# Minibinder edits against the PTS system lactose-specific EIIA component

The target is the lactose-specific EIIA component of the PTS system from Bacillota.

Target sequence: MTKDEITMLGFEIVAYAGEARSKLIEALEAAKKGDYDKAETLCQSANQSILEAHKAQTSLLQEEATGSDIAFSVTLMHGQDHLMTTLLLQDMMKHLIELYKRG

Starting binder: ETLRERVARAARKNPGRAVAVLFREARRKERSGDLREALEQSLVAVQDLEARSTDPDERRFFRQVIAFLRRMLARN

Structure prediction before any mutation:
Amino acid sequence: MTKDEITMLGFEIVAYAGEARSKLIEALEAAKKGDYDKAETLCQSANQSILEAHKAQTSLLQEEATGSDIAFSVTLMHGQDHLMTTLLLQDMMKHLIELYKRG
Amino acid sequence: ETLRERVARAARKNPGRAVAVLFREARRKERSGDLREALEQSLVAVQDLEARSTDPDERRFFRQVIAFLRRMLARN
């Protein structure tokens, strides 16, 4: 896989991870206003965006497993950074929404 | 469904999805040898998306994509 292909995958990951993060933030705003049904719907939609980002990441893991060299790409690193922070937020969502329900 | 239609549908959901659709197609066409045409089509499409966008972060993302596409085209 060329550096240009890896960079294109990086842009794909940034796009899907960013979409997911925006939906998770919107879900927290909905929960803050007491609209928990909307918050849950946004979380489910964010999960679909995360699955698309994982598909791009899986493509890289498969390429590396074949013994191919993976070129360094700053855009890919940026995409992975976005995905990891979004996954952390996703893991915290149930706890954050529960806090809004209490108060 | 044409690529243009897929890109338009993706952009309505999220403009970044349009970039993902374009780049998946460009990677597919690289394997078939039609990469330059796919890059040229992608550049026009992303320039239009950038021009229509009112979100500063979104526009910055599109400008980064445009710069990348121009560098790829200059190499070929």

All structures and effects described here are computed predictions rather than measurements.

## G16E and F68L

With G16E and F68L, modelled binding moves downward from the starting design, our first incumbent. Binder G16 only grazes target A15, while F68, on helix 4, lies against target D4, T7, M8 and F11. The variant adds a charge at one site and trims a ring at the other. It has no reliable pose, so the contacts cannot say which edit matters.

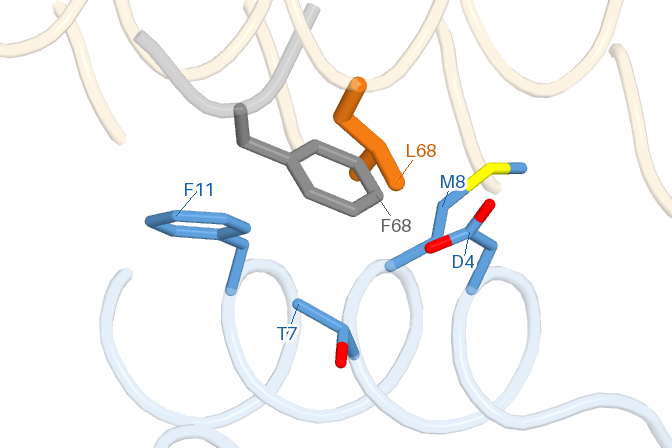
F68L beside target D4, T7, M8 and F11, with the old side chain gray, the new one orange and target residues blue. Throughout, dashed lines are the polar contacts of just the one model drawn; the description keeps to bonds found in a majority of the models.

## E30R, F61A and F68V

The predicted consequence of E30R, F61A and F68V is greatly weakened binding. Binder E30 sits near target E5, so arginine ought to relieve a repulsion. However, binder F61 covers target F11 and V14, and F68 also meets that F11. Shrinking both rings plausibly strips too much hydrophobic surface, and the model cannot place the variant with confidence.

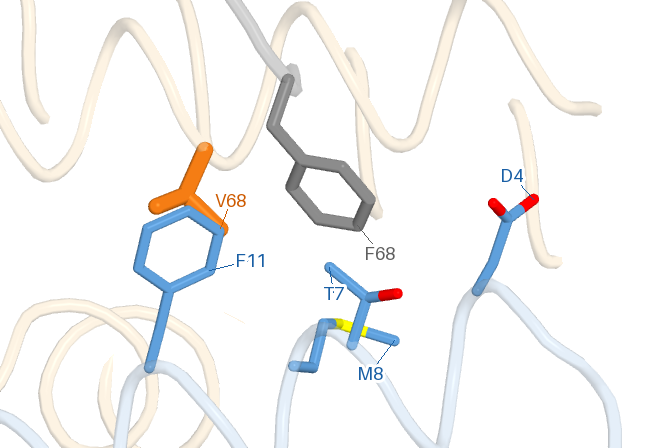
F68V laid onto the earlier pose, with target D4, T7, M8 and F11.

## A20N and F23R

For A20N with F23R, the binding outlook is likely very negative. Both sites are on binder helix 2, where A20 fits against target E12 and Y16, and F23 against target M8, F11 and E12. No dependable complex emerges. Polar groups may be costly to bury here, even with a target acid near the arginine.

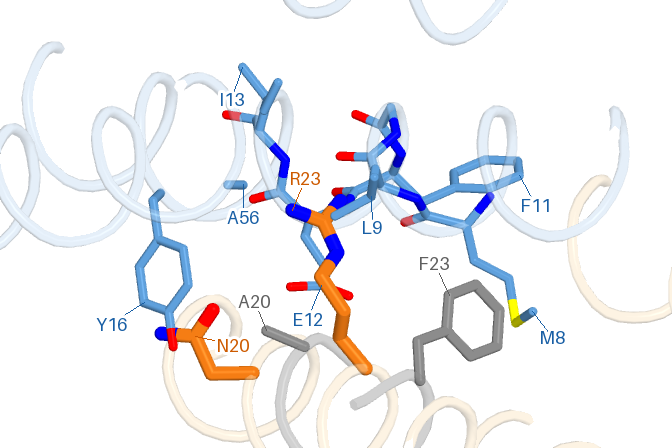
F23R and A20N laid onto the earlier pose, around target M8, F11, E12 and Y16.

## A20K and F61Q

The A20K, F61Q variant probably binds far less strongly, and its position on the target is uncertain. Lysine needs much more room than binder A20 takes beside target Y16, and glutamine is a polar substitute for the ring covering target F11 and V14. Either could account for the loss.

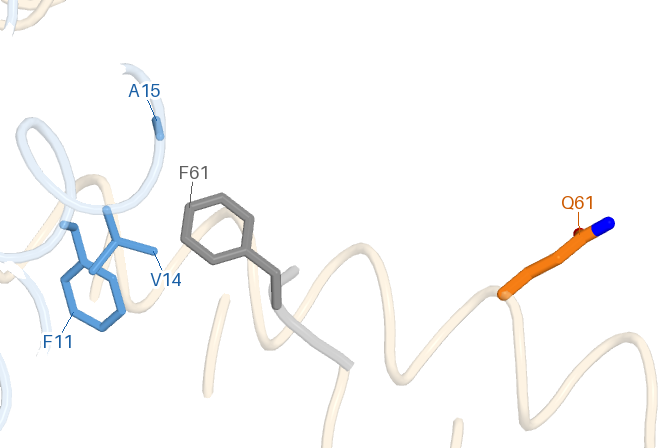
F61Q laid onto the earlier pose, near target F11, V14 and A15.

## R17A, Q64A and R75S

Carrying R17A, Q64A and R75S, the binder is predicted to bind worse than the incumbent. Binder R17 forms a salt bridge with target E19, R75 forms one with target D4, and Q64 leans on target F11. The short replacements cannot make those bridges, which may be why no clear pose appears.

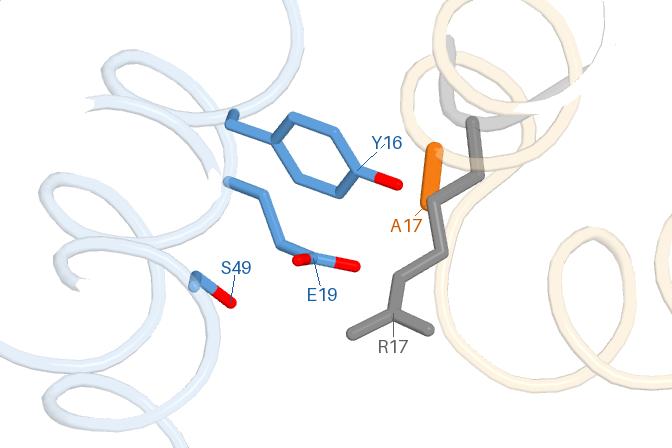
R17A with target Y16, E19 and S49.

## R17Y, R24K and E30P

The complex bearing R17Y, R24K and E30P is likely looser than the incumbent's. Tyrosine lacks the charge that pairs binder R17 with target E19. Lysine stays positive but may not span target E12 and E52 as binder R24 does, and proline could distort helix 2. Without a trustworthy pose, these remain guesses.

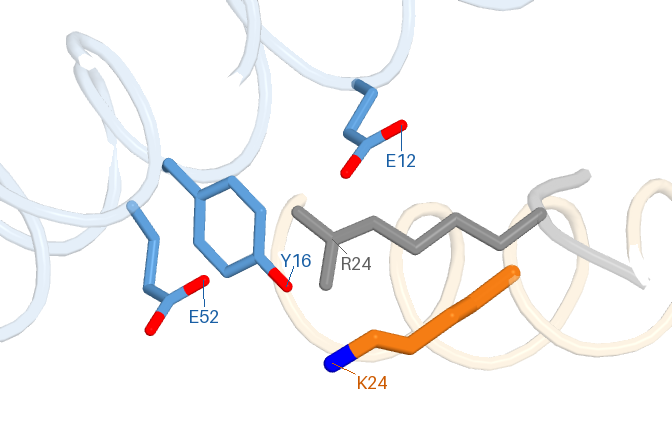
R24K with target E12, Y16 and E52.

## Q64A and F68M

After Q64A and F68M, modelled binding drops sharply. Both original side chains touch target F11 from binder helix 4. Trimming one and making the other flexible might loosen that patch, but the variant's placement is too uncertain to tell.

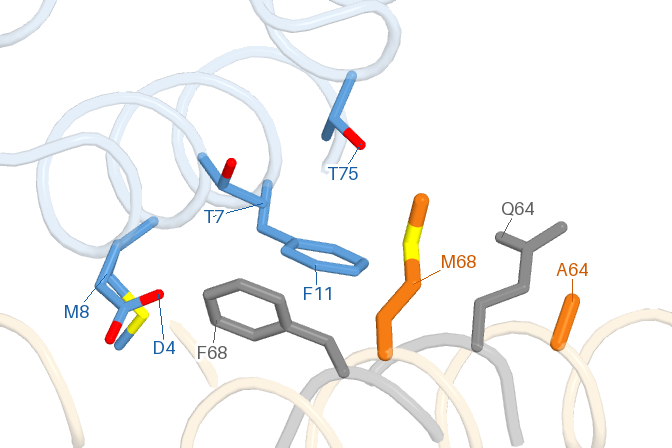
F68M and Q64A with target D4, T7, M8, F11 and T75.

## F23M, A26I and F68L

The expected consequence of F23M, A26I and F68L is strengthened binding, and this variant becomes the incumbent. Binder M23 keeps target M8 and E12 but trades target F11 for Y16. Binder I26 rests on target M8, which alanine hardly reached, and L68 retains all of the old ring's partners.

The pose also shifts. Binder K13 gains a salt bridge to target E26, N14 moves from target E19 to S22, and R17 gives up its E19 bridge and Y16 contact while gaining a hydrogen bond to that serine. F68L lost earlier alongside G16E, so its value seems to depend on its neighbors. My inference is that the three aliphatic side chains fit better together around target M8.

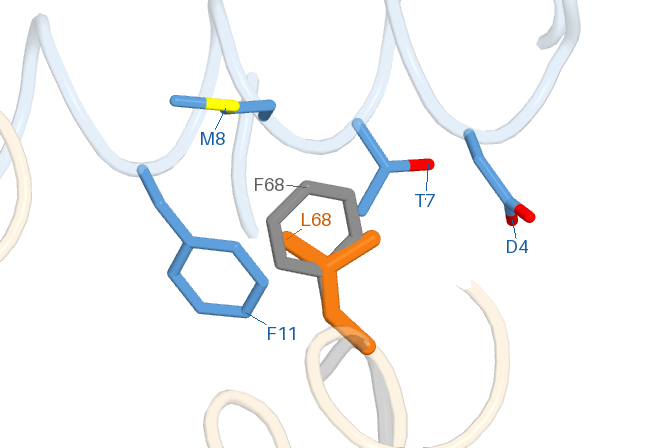
F68L with target D4, T7, M8 and F11, the old binder laid onto the new pose.

## K13H and R27K

For K13H with R27K, the binding outlook is likely negative. Histidine, shorter and mostly neutral, loses binder K13's bridge to target E26. Binder K27 still pairs with target E12 but lacks arginine's contact with target M8, and binder R71 comes off target D4. Keeping a charge evidently need not preserve packing.

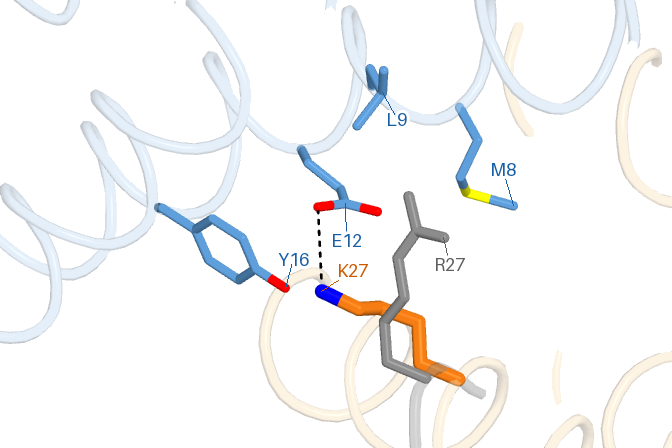
R27K with target M8, L9, E12 and Y16.

## N14Q and R24K

The N14Q, R24K variant probably binds much less strongly. In the incumbent, binder R24 lies on target Y16 and bridges target E19 and E52, whereas lysine keeps only the E52 bridge. Binder Q14, in the loop, touches target E19 instead of S22. As the pose shifts, binder K13 loses target E26, R17 loses target S22, and E30 approaches the like-charged target E5. Arginine's broad, flat head may help hold the alignment, though N14Q could share the blame.

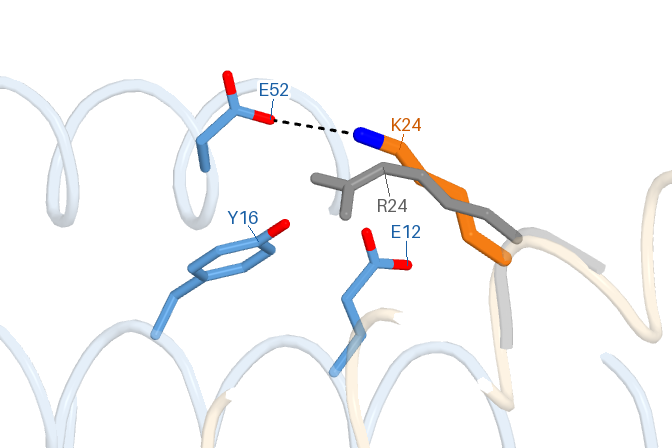
R24K with target E12, Y16 and E52, the old binder laid onto the new pose.

## R17E, R27S and R75S

Carrying R17E, R27S and R75S, the binder is expected to bind far worse, and it finds no convincing pose. These arginines pair with target E26, E12 and D4, respectively. Removing all three and putting an acid near target E26 presumably spoils the charge match along the interface.

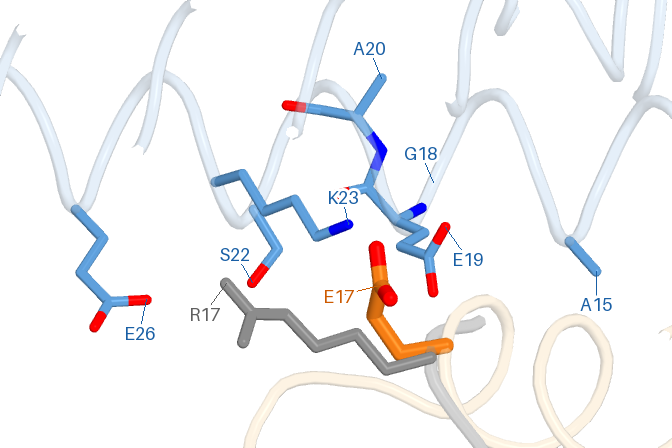
R17E laid onto the earlier pose, near target E19, S22, K23 and E26.

## G16E and E58D

The complex bearing G16E and E58D is likely much tighter, making this the new incumbent. Where glycine offered almost nothing, binder E16 lies along target V14, A15 and G18 and hydrogen bonds to target H82. Binder N14 eases away from target S22.

Binder position 58 has no consistent target contact with either acid, so E16 is the likelier contributor, although the edits are not separated. G16E and F68L now coexist despite losing as a pair earlier, perhaps because the shifted pose accommodates the glutamate.

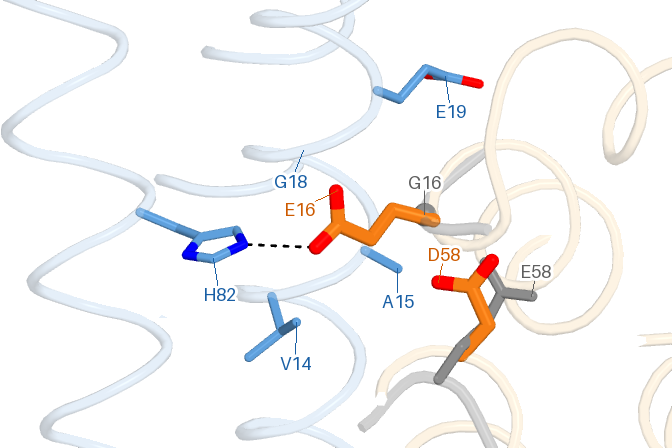
G16E and E58D, with target V14, A15, G18, E19 and H82.

## N14S and R27E

With N14S and R27E, modelled binding moves steeply downward. Binder position 14 gives up only faint contacts. Binder E27, however, leaves target M8 and E12 for target V14, H78 and H82 in a different pose, hydrogen bonding to that H78. Turning a salt bridge into a repulsion plausibly drives the rearrangement.

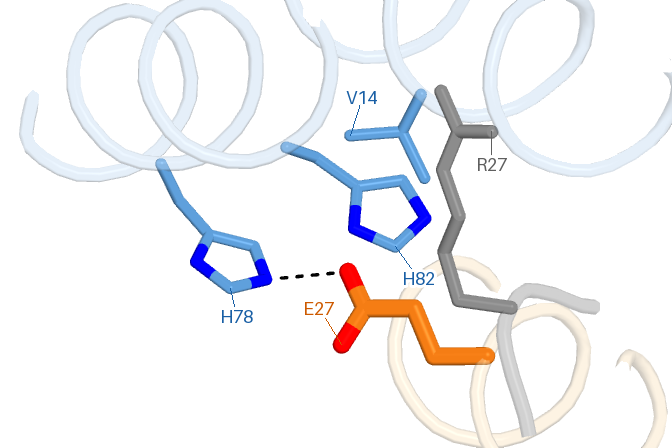
R27E with target V14, H78 and H82, the old binder laid onto the new pose.

## R17Y and L68K

The predicted consequence of R17Y and L68K is severely weakened binding, with no well-defined complex. Tyrosine cannot reproduce binder R17's bridge to target E26, and lysine puts a charge where binder L68 meets target M8 and F11. Both ends of the interface may suffer.

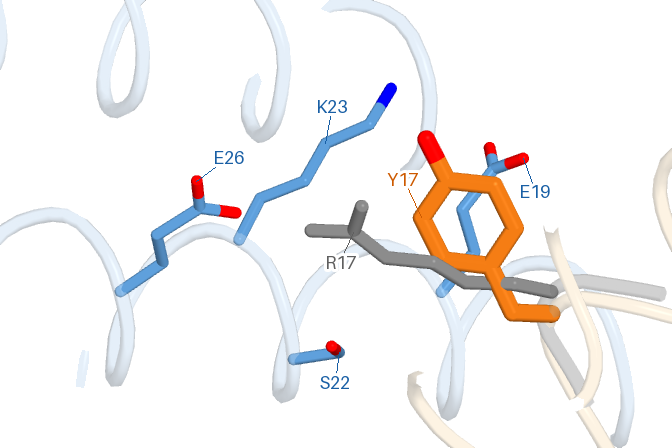
R17Y with target E19, S22, K23 and E26.

## N14S and Q64G

For N14S with Q64G, the binding outlook is likely positive, and both edits join the incumbent. Binder S14 just brushes target S22, and G64 keeps little of glutamine's contact with target F11. Binder R17 gains a hydrogen bond to the backbone of target S22. Smaller side chains may let the binder settle, but the contacts explain this only partly. The result also points to R27E as the trouble in the earlier N14S pairing.

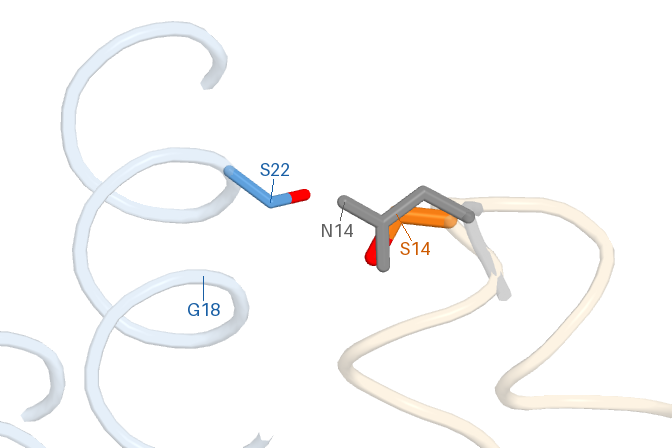
N14S with target G18 and S22.

## R17Y, M23F and L68K

The R17Y, M23F, L68K variant probably binds far less strongly. Binder Y17 still touches target E19 and K23 but loses the hydrogen bonds to target S22 and the bridge to target E26. Binder F23 trades target Y16 for F11 and A15, while K68 gains a bridge to target D4 and leaves that F11. Binder I26 and R27 both lose target M8. One new salt bridge apparently cannot offset all this.

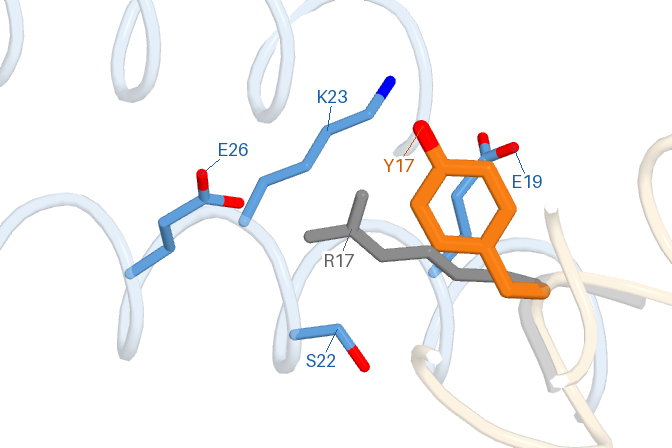
R17Y with target E19, S22, K23 and E26.

## R17K, I26A and V65A

Carrying R17K, I26A and V65A, the binder is predicted to bind much worse, and its pose is unresolved. Lysine has fewer hydrogen-bonding options than arginine for target S22 and E26. The alanines cut back the binder's cover over target M8 and F11, so polar and hydrophobic losses may add up.

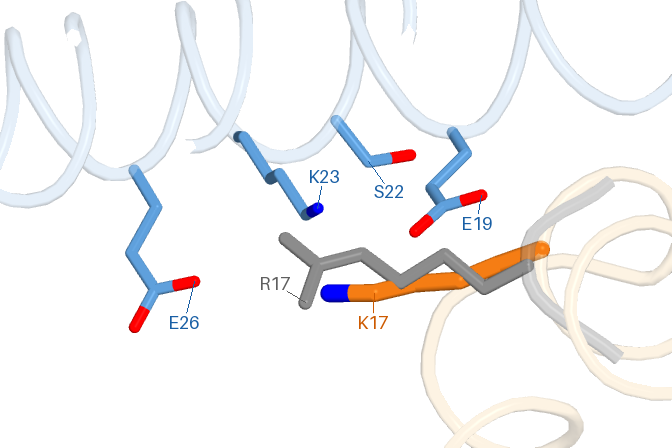
R17K with target E19, S22, K23 and E26.

## K13R and R27E

The complex bearing K13R and R27E is likely far looser. Binder R13 makes no lasting contact where lysine bridged target E26. Binder E27 again turns up at target H78 and H82 in a different pose. Seeing this with both R27E variants suggests that target E12 repels an acid here.

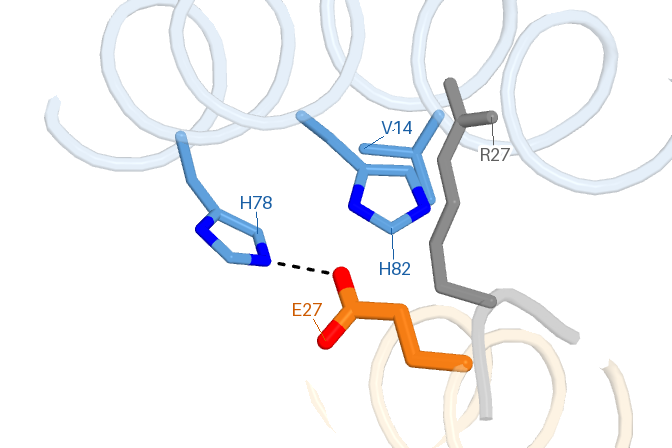
R27E with target V14, H78 and H82, the old binder laid onto the new pose.

## The best design

The best design carries N14S, G16E, F23M, A26I, E58D, Q64G and F68L. It has a confidently modelled interface and is predicted to bind far better than the start.

Final binder: ETLRERVARAARKSPERAVAVLMREIRRKERSGDLREALEQSLVAVQDLEARSTDPDDRRFFRGVIALLRRMLARN

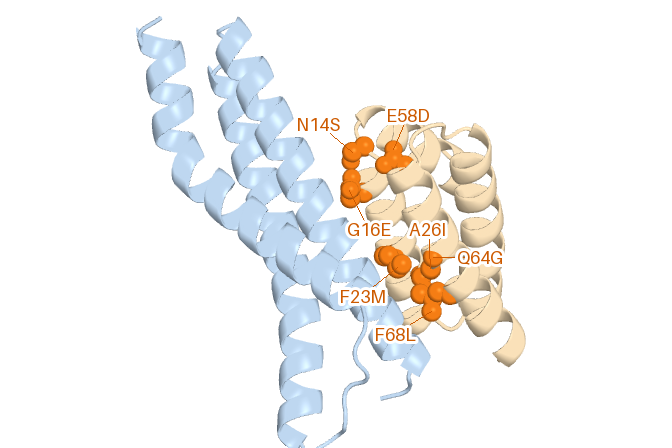
The final complex, with the target pale blue, the binder pale orange and side chains that differ from the start as orange spheres.

## What this target wants

The predictions favor hydrophobic cover over target M8 and F11. Binder M23, I26, L68 and M72 surround the methionine, while F61, V65 and L68 meet the phenylalanine. Aliphatic residues work together at 23, 26 and 68, so bigger rings are not automatically better.

Around that patch, they favor positive side chains facing the target's acids: binder K13 and R17 for target E26, R24 for target E19 and E52, R27 for target E12, and R71 and R75 for target D4. Arginine looks preferable at 17, 24 and 27, where it also packs or hydrogen bonds.

Near target A15, the favored binder residues are a small A20 and an E16 that also reaches target G18. That glutamate's hydrogen bond to target H82 is not among the final contacts, so its packing may matter more. Binder positions 14 and 64 can be small.

The predictions argue against an acid at binder 17 or 27, polar replacements at 20, 23, 61 or 68, and removing several salt bridges at once. Every variant combines edits, so each preference is an inference that depends on the surrounding design.